# An antibody Fv against a bacterial ferredoxin

The antibody covers a stretch of strands, loops and a short helical segment, where acidic side chains lie alongside a proline- and methionine-bearing loop. This surface belongs to the ferredoxin component of the bacterial naphthalene 1,2-dioxygenase/salicylate 5-hydroxylase systems.

Target sequence: MSENNENWLEVSDESGIEIEDIVRFDHDNKSYCVYKLEDGYYATDGLCTHEAVHLEDGLVIDDEIECPMHQGIFKIKTGEAISPPACVDLKTYPVKVDNGKIFIKILSK

Starting Fv: VH: EVQLVESGGGLVQPDGSLRLSCAVSGYISSSYLNVNWIRQTPGKGLEWVASVYSRGKTYYNPSVKGRITISRDGSKNTFYLQMNSLRAEDTAVYYCAKISNLDYSRVSDVWGQGTLVTVSS VL: DIQLTQSPSSLSASVGDRVTITCRASKSISLGWKNFLNWYQQKPGRAPKLLIYAASSLQSGVPSRFSGSGSGTDFTLTISSLQPEDFATYYCQQDLEYPLTFGQGTKVEIK

Predicted complex (target, then binder):
Amino acid sequence: MSENNENWLEVSDESGIEIEDIVRFDHDNKSYCVYKLEDGYYATDGLCTHEAVHLEDGLVIDDEIECPMHQGIFKIKTGEAISPPACVDLKTYPVKVDNGKIFIKILSK
Amino acid sequence: EVQLVESGGGLVQPDGSLRLSCAVSGYISSSYLNVNWIRQTPGKGLEWVASVYSRGKTYYNPSVKGRITISRDGSKNTFYLQMNSLRAEDTAVYYCAKISNLDYSRVSDVWGQGTLVTVSS
Amino acid sequence: DIQLTQSPSSLSASVGDRVTITCRASKSISLGWKNFLNWYQQKPGRAPKLLIYAASSLQSGVPSRFSGSGSGTDFTLTISSLQPEDFATYYCQQDLEYPLTFGQGTKVEIK
Repeated sequence: MSENNENWLEVSDESGIEIEDIVRFDHDNKSYCVYKLEDGYYATDGLCTHEAVHLEDGLVIDDEIECPMHQGIFKIKTGEAISPPACVDLKTYPVKVDNGKIFIKILSK
Repeated sequence: EVQLVESGGGLVQPDGSLRLSCAVSGYISSSYLNVNWIRQTPGKGLEWVASVYSRGKTYYNPSVKGRITISRDGSKNTFYLQMNSLRAEDTAVYYCAKISNLDYSRVSDVWGQGTLVTVSS
Repeated sequence: DIQLTQSPSSLSASVGDRVTITCRASKSISLGWKNFLNWYQQKPGRAPKLLIYAASSLQSGVPSRFSGSGSGTDFTLTISSLQPEDFATYYCQQDLEYPLTFGQGTKVEIK
């Protein structure tokens, strides 16, 4: 039997996080962004797929994340690249809140 | 060739205010222009003040948070640094510098020549 | 906050000397794929100039006598054969997290 080694990892407390805030989370040589939207928390890869820049510095508008270096825009909830020069989607990850703490689910390997 | 020019420095009384400008010319790119503000004193060396992402977040050093605000002329590559409630320790040369995207770095790859702010009674 | 401590604070050297400057971070500024440490050179009366980013990558136009190395908390800037134009103050800077911070500087003077 081979089981997918998925882990829920603690990102941070949710206190002090406002709608449209971005929380960076680094784990195992990868980086992620966790976003607070009106209907909950969502997570994507932290690195822009077009330029060598981290999306933590970008802008959240209407459930979309805009790259801080380019006009590239991604849907936060699906990771879909929706404006040039962005054309490669972001991966997304499950997020939950448990006892006031934010967790992200990252697939191992 | 990208050039940044700071202006607006000068002599000001404690608790006074100044607005610094960072005018950027020669920037020909589809990428957004993003700027670090960095100040320098003989006693404290280089100190990061703020980072401004034109289409993104703005960050402030805790030592200046609440006294400094940033704005931008939307149609020009000019960034403004509004400094309020100035103190003697704010005396410094203030630089603006372009944030690069070299290997996911947040480095300042092109600097202006600086503008001097002197706060004295 | 991540504090950076440079050593030495100043040094005197002659043209042709090998110069080594260290920068120590108060916690690791490496992630497995990147070192978040940059080096700047500043001559009197001038703005700083970027020399090295990501610990070891030379900025365009920087002479090959400059090199950077290190990981974790310990980083080194080396000038293999000091030239007259290299007498300046050198600063390290971390960009792993805000606030961005600089070392206190190392002044390289003529002996």

Structures and outcomes are computed, not measured: every verdict on binding is a prediction from a modelled interface. Numbering runs sequentially along each chain, without an antibody numbering scheme. Each trial is built on, and compared with, the best design so far, called the parent.

## CDR-H2 and the acidic helix

At the start, target D57 receives hydrogen bonds from heavy-chain Y53 and Y59 in CDR-H2 and from light-chain Y98 in CDR-L3. Heavy-chain R106 in CDR-H3 forms salt bridges with target E56 and D57.

Trial 1 makes heavy-chain Y59→F, and the modelled interaction is about as strong as before. Removing the hydroxyl costs the hydrogen bonds to target D57 and the E56 backbone, although the ring still rests against D57. Heavy-chain K57 trades its backbone bond with target D57 for bonds to the backbones of E56 and G58, which may compensate. The starting design remains the parent.

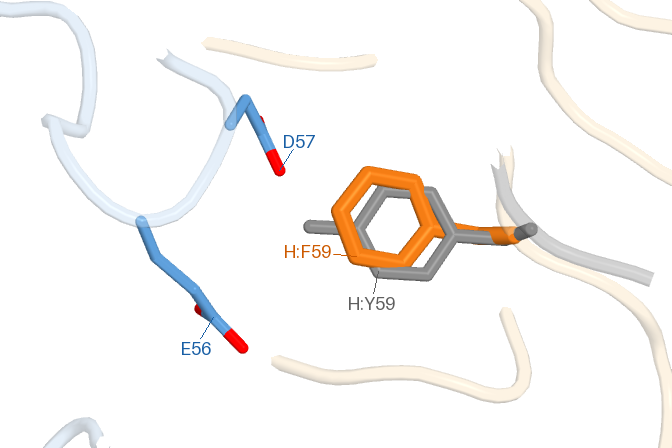
Heavy-chain Y59→F beside target E56 and D57, with the old side chain gray, the new one orange and the target residues blue. Here and below, any dashes link polar atoms that lie close in one sampled model; a bond that most other predictions lack is treated as absent in the text.

Trial 2 combines heavy-chain Y53→R and Y59→K, and is predicted to stabilize the complex. R53 replaces the tyrosine's hydrogen bond to target D57 with a salt bridge and gives up contact with P68. Heavy-chain K59 only grazes target E56 and D57. The pose shifts, bringing heavy-chain K57 into a salt bridge with target D21, while CDR-H1 loses hydrogen bonds to target M69 and H70. Added positive charge plausibly suits this acidic patch, but neither mutation can be credited alone. Both are carried forward.

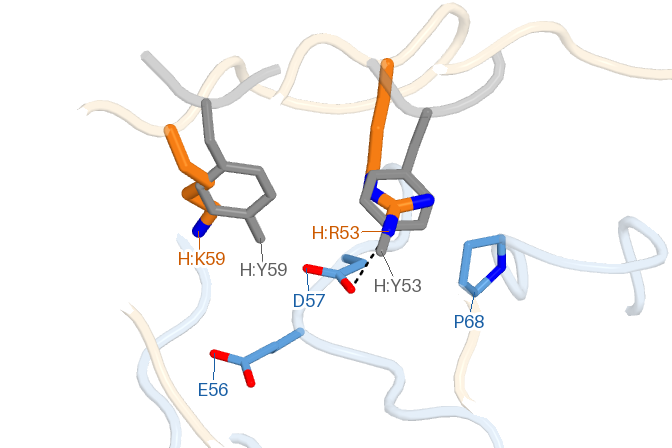
Heavy-chain Y53→R and Y59→K with target E56, D57 and P68.

## CDR-L1 and CDR-H3 against the target's loops

In trial 3, light-chain G32→P and W33→E, both in CDR-L1, weaken the modelled interaction. The glycine's backbone hydrogen-bonds to target N29, whereas proline, rigid and lacking an amide hydrogen, merely leans on it. The tryptophan lies against target A52, but glutamate scarcely reaches A52 or L47. Either loss could matter, and the pair is dropped.

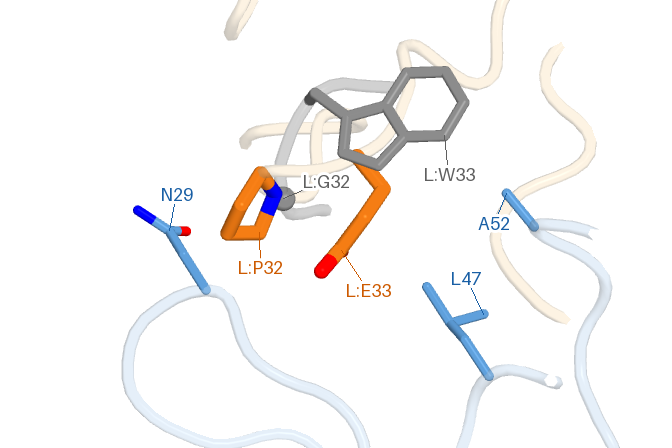
Light-chain G32→P and W33→E with target N29, L47 and A52.

Trial 4, heavy-chain L102→R in CDR-H3, leaves predicted stability essentially unchanged. Leucine only brushes target M69, and arginine finds no lasting partner. A positive charge apparently offers little without an acidic group to pair with. The parent stands.

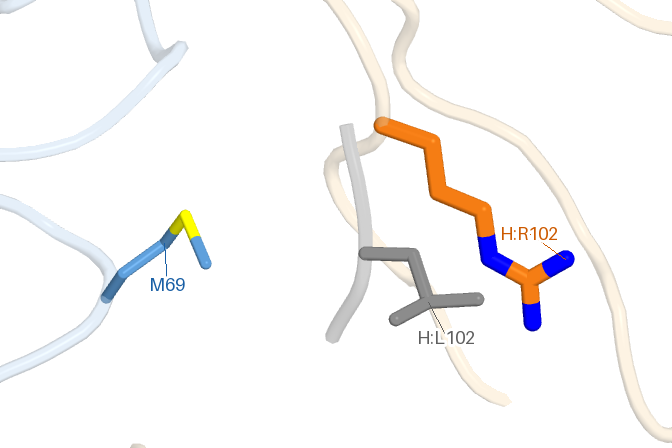
Heavy-chain L102→R near target M69.

Trial 5 introduces light-chain S30→Q in CDR-L1, and the modelled interaction holds steady. Both polar side chains sit at the fringe of target N29, and no contacts change elsewhere. The parent keeps its serine.

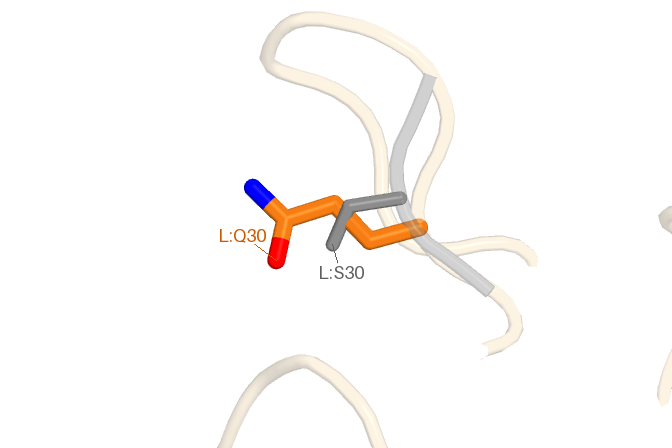
Light-chain S30→Q, with no target residue close enough to be drawn.

Trial 6 makes light-chain G32→E, which is predicted to stabilize the complex. Glutamate preserves the backbone hydrogen bonds to target N29, settles against target K30 and L47, and adds a hydrogen bond to the backbone of target S31. The gain belongs to this single mutation, probably because it supplies a side chain's packing and polar contacts without disturbing the backbone pairing. Light-chain E32 joins the parent.

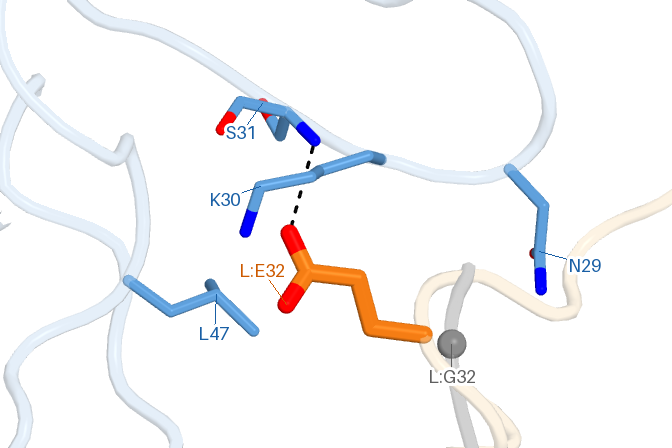
Light-chain G32→E with target N29, K30, S31 and L47.

## Around target D57 and the E66–Q71 segment

Trial 7 pairs heavy-chain Y32→N in CDR-H1 with light-chain Y98→K, and the modelled interaction gets much weaker. The heavy-chain ring lies against target Q71, which the shorter asparagine hardly reaches. The light-chain lysine exchanges tyrosine's hydrogen bond and packing at target D57 for salt bridges with E56 and D57. New charge pairs thus do not guarantee a gain, perhaps because they cannot replace the lost ring packing. Neither mutation is kept.

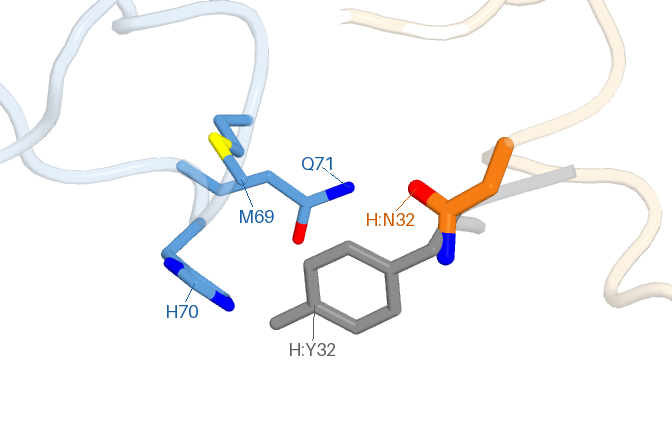
Heavy-chain Y32→N with target M69, H70 and Q71.

In trial 8, heavy-chain R55→Y in CDR-H2 and N101→P in CDR-H3 are predicted to destabilize the complex greatly. Tyrosine spreads across target G58, L59, E66 and P68, but offers E66 a hydrogen bond in place of arginine's salt bridge. Proline loses asparagine's faint contact with target M69 and H70, and the pose shifts. The lost charge pair or a constrained CDR-H3 backbone may outweigh the broader packing. The parent is retained.

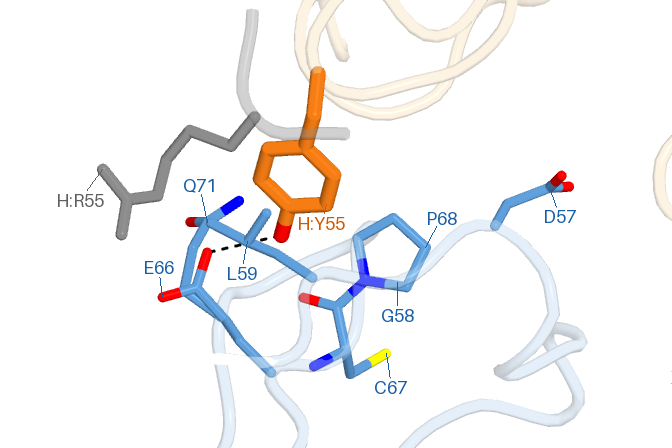
Heavy-chain R55→Y with nearby target residues, including G58, L59, E66 and P68.

Trial 9 makes heavy-chain R53→G and light-chain Y98→H, and the modelled interaction weakens sharply. In the parent, both side chains press against target D57, one forming a salt bridge and the other a hydrogen bond. Neither replacement maintains contact with the target, and the antibody shifts. This suggests that D57 is an anchoring point, though the two losses cannot be separated. Both mutations are discarded.

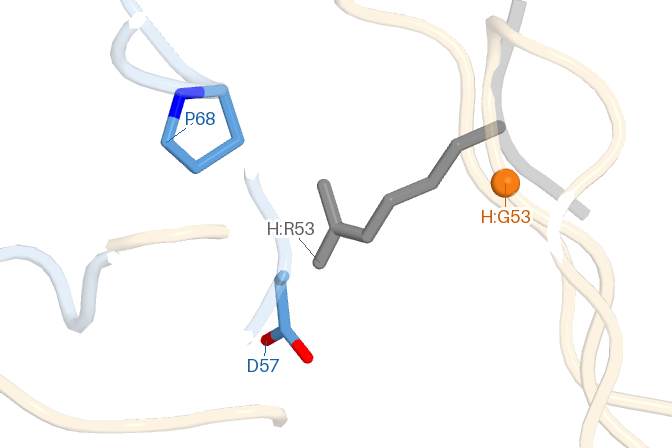
Heavy-chain R53→G with target D57 and P68.

Trial 10, heavy-chain N101→D with light-chain Y98→F, is predicted to destabilize the complex. Phenylalanine stays against target D57 but cannot hydrogen-bond to it. Aspartate makes firmer contact with target M69 than asparagine does, yet brings negative charge toward an acidic surface. That charge, the missing hydroxyl or both could be responsible, and the parent stays.

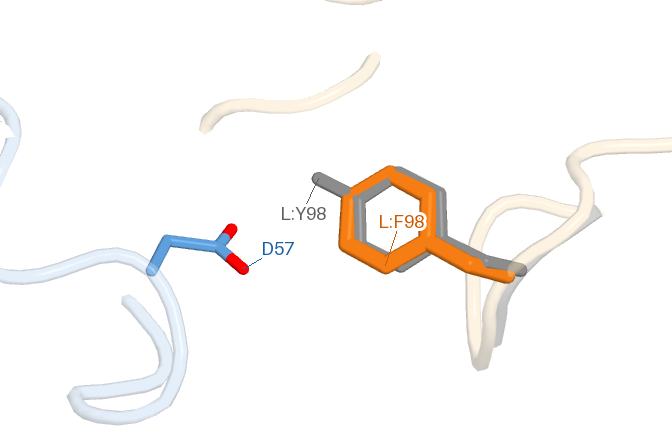
Light-chain Y98→F beside target D57.

With heavy-chain Y32→L and R53→Y in trial 11, predicted stability stays about level. Leucine keeps the contact with target Q71 and gains a backbone hydrogen bond to M69. The restored tyrosine swaps the salt bridge to target D57 for a hydrogen bond and again meets P68. Neither the ring at heavy-chain 32 nor the charge at 53 seems indispensable, although opposing effects could be cancelling. The parent keeps heavy-chain Y32 and R53.

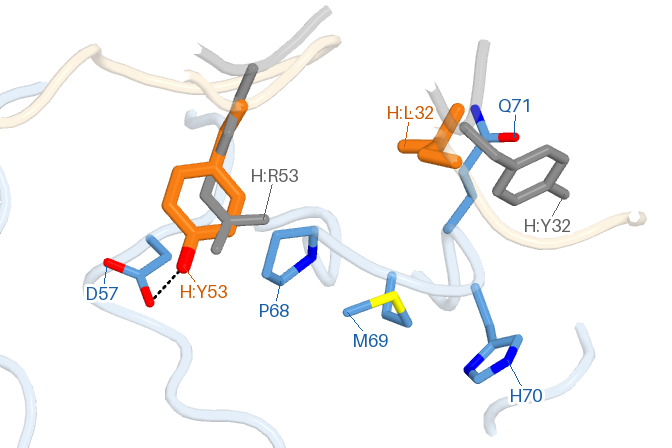
Heavy-chain Y32→L and R53→Y with target D57, P68, M69, H70 and Q71.

## The loops bearing target N29 and M69

Trial 12 combines heavy-chain L102→F and light-chain E32→I, and the modelled interaction becomes far weaker. Phenylalanine, like leucine, only skims target M69. Isoleucine touches target N29 but loses glutamate's hydrogen bonds to N29 and S31 and its packing against K30 and L47. The contacts point toward the light-chain mutation, whose branched, nonpolar side chain may disturb the pairing, but it is not tested alone. Neither is adopted.

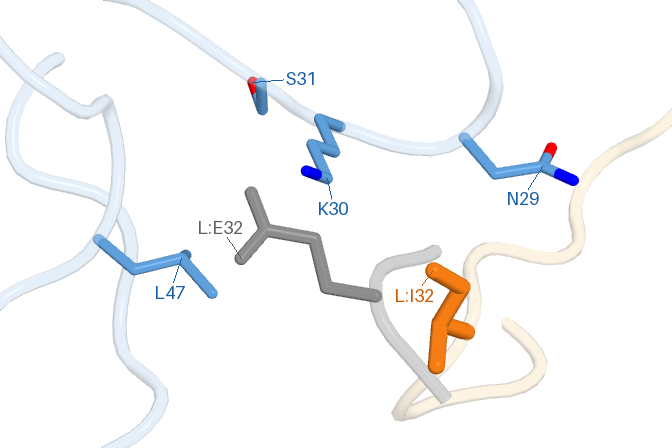
Light-chain E32→I with target N29, K30, S31 and L47.

Trial 13, heavy-chain N101→H, makes no appreciable difference to the modelled interaction. Where asparagine has only glancing contact with target M69 and H70, histidine's backbone hydrogen-bonds to H70. Meanwhile light-chain E97 comes close to target D26, and repulsion between them may offset that bond. The parent is unchanged.

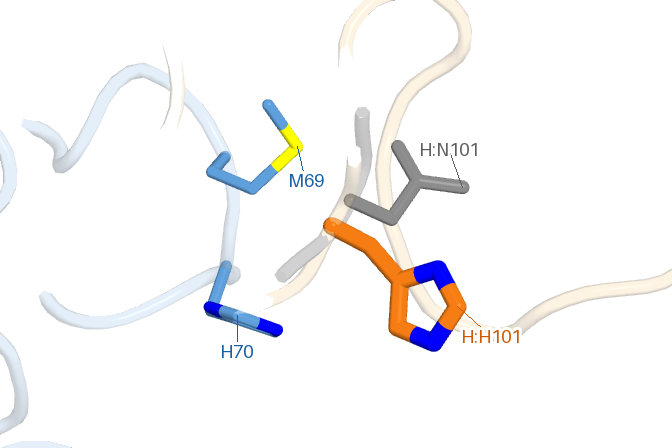
Heavy-chain N101→H with target M69 and H70.

In trial 14, heavy-chain G56→N in CDR-H2 and Y104→P in CDR-H3 are predicted to destabilize the complex. Asparagine loses glycine's marginal contact with target D57, G58 and L59, while proline sits against target M69, which tyrosine only brushes. The pose shifts, and heavy-chain R55 switches its salt bridge from target E66 to E20. Removing glycine and adding proline both restrict the backbone, so altered loop shapes are a plausible cause. The pair is set aside.

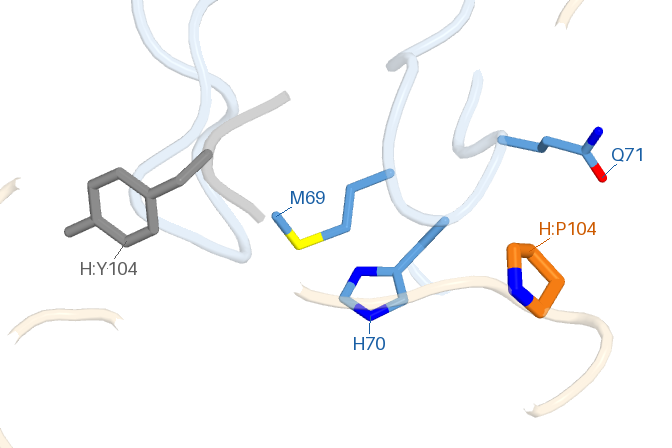
Heavy-chain Y104→P with target M69, H70 and Q71, the old binder laid onto the new pose.

Trial 15 joins heavy-chain N101→H with light-chain W33→D, and the modelled interaction gets stronger. Unlike the loosely placed asparagine, histidine now nestles against target V53 and M69. Aspartate, like tryptophan in this parent, hardly meets target N29. Light-chain K34 gains contact with target L47 and light-chain Y98 with target E56, though light-chain E97 again approaches target D26. Because histidine alone changes little, the aspartate appears to contribute, by itself or in combination, but its own contacts do not explain how. Both mutations are kept.

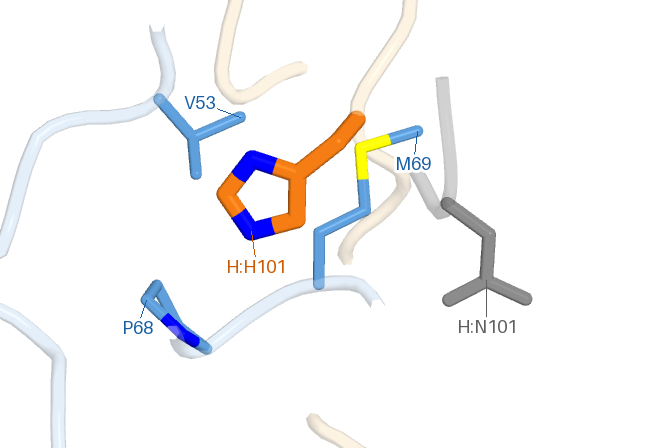
Heavy-chain N101→H with target V53, P68 and M69, the old binder laid onto the new pose.

## The interface as a whole

The best design comes from trial 15 and carries heavy-chain Y53→R, Y59→K and N101→H with light-chain G32→E and W33→D. Its modelled interaction is far stronger than the starting design's, and its interface is predicted with confidence.

Final Fv: VH: EVQLVESGGGLVQPDGSLRLSCAVSGYISSSYLNVNWIRQTPGKGLEWVASVRSRGKTKYNPSVKGRITISRDGSKNTFYLQMNSLRAEDTAVYYCAKISHLDYSRVSDVWGQGTLVTVSS VL: DIQLTQSPSSLSASVGDRVTITCRASKSISLEDKNFLNWYQQKPGRAPKLLIYAASSLQSGVPSRFSGSGSGTDFTLTISSLQPEDFATYYCQQDLEYPLTFGQGTKVEIK

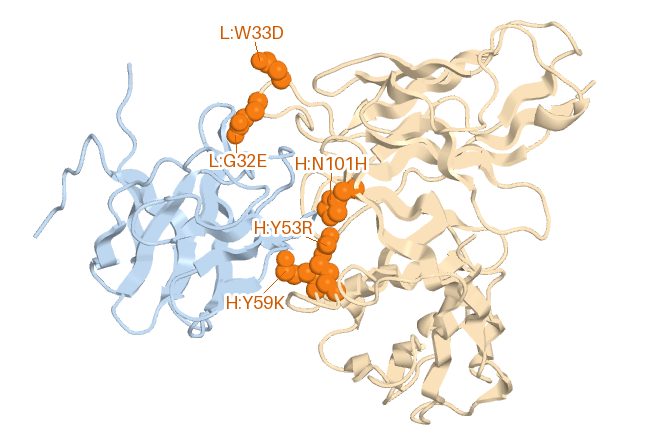
The whole final complex, with the target pale blue, the binder pale orange and the side chains that differ from the start as orange spheres.

The predictions favor a binder that surrounds target D57 with positive charges and hydrogen-bond donors. In the final model, heavy-chain R53, K59 and R106 all form salt bridges with it, and light-chain Y98 contributes a ring and a hydroxyl. Tyrosine also appears acceptable at heavy-chain 53. Every replacement of light-chain Y98 weakens the modelled interaction, though always alongside another mutation. Basic side chains at heavy-chain 55 and 57 extend the charge pairing to target E66 and D21.

Elsewhere, the predictions favor close fit: tyrosine or perhaps leucine at heavy-chain 32 against target Q71, and glutamate at light-chain 32 along target N29 to S31. Histidine at heavy-chain 101, against target V53 and M69, is favored together with light-chain D33.

The changes to avoid, judging from paired mutations, are prolines in CDR-L1 or CDR-H3, removal of target D57's partners and loss of the backbone pairing with target N29. Single mutations at the fringe, at heavy-chain 102 and light-chain 30, bring no predicted benefit.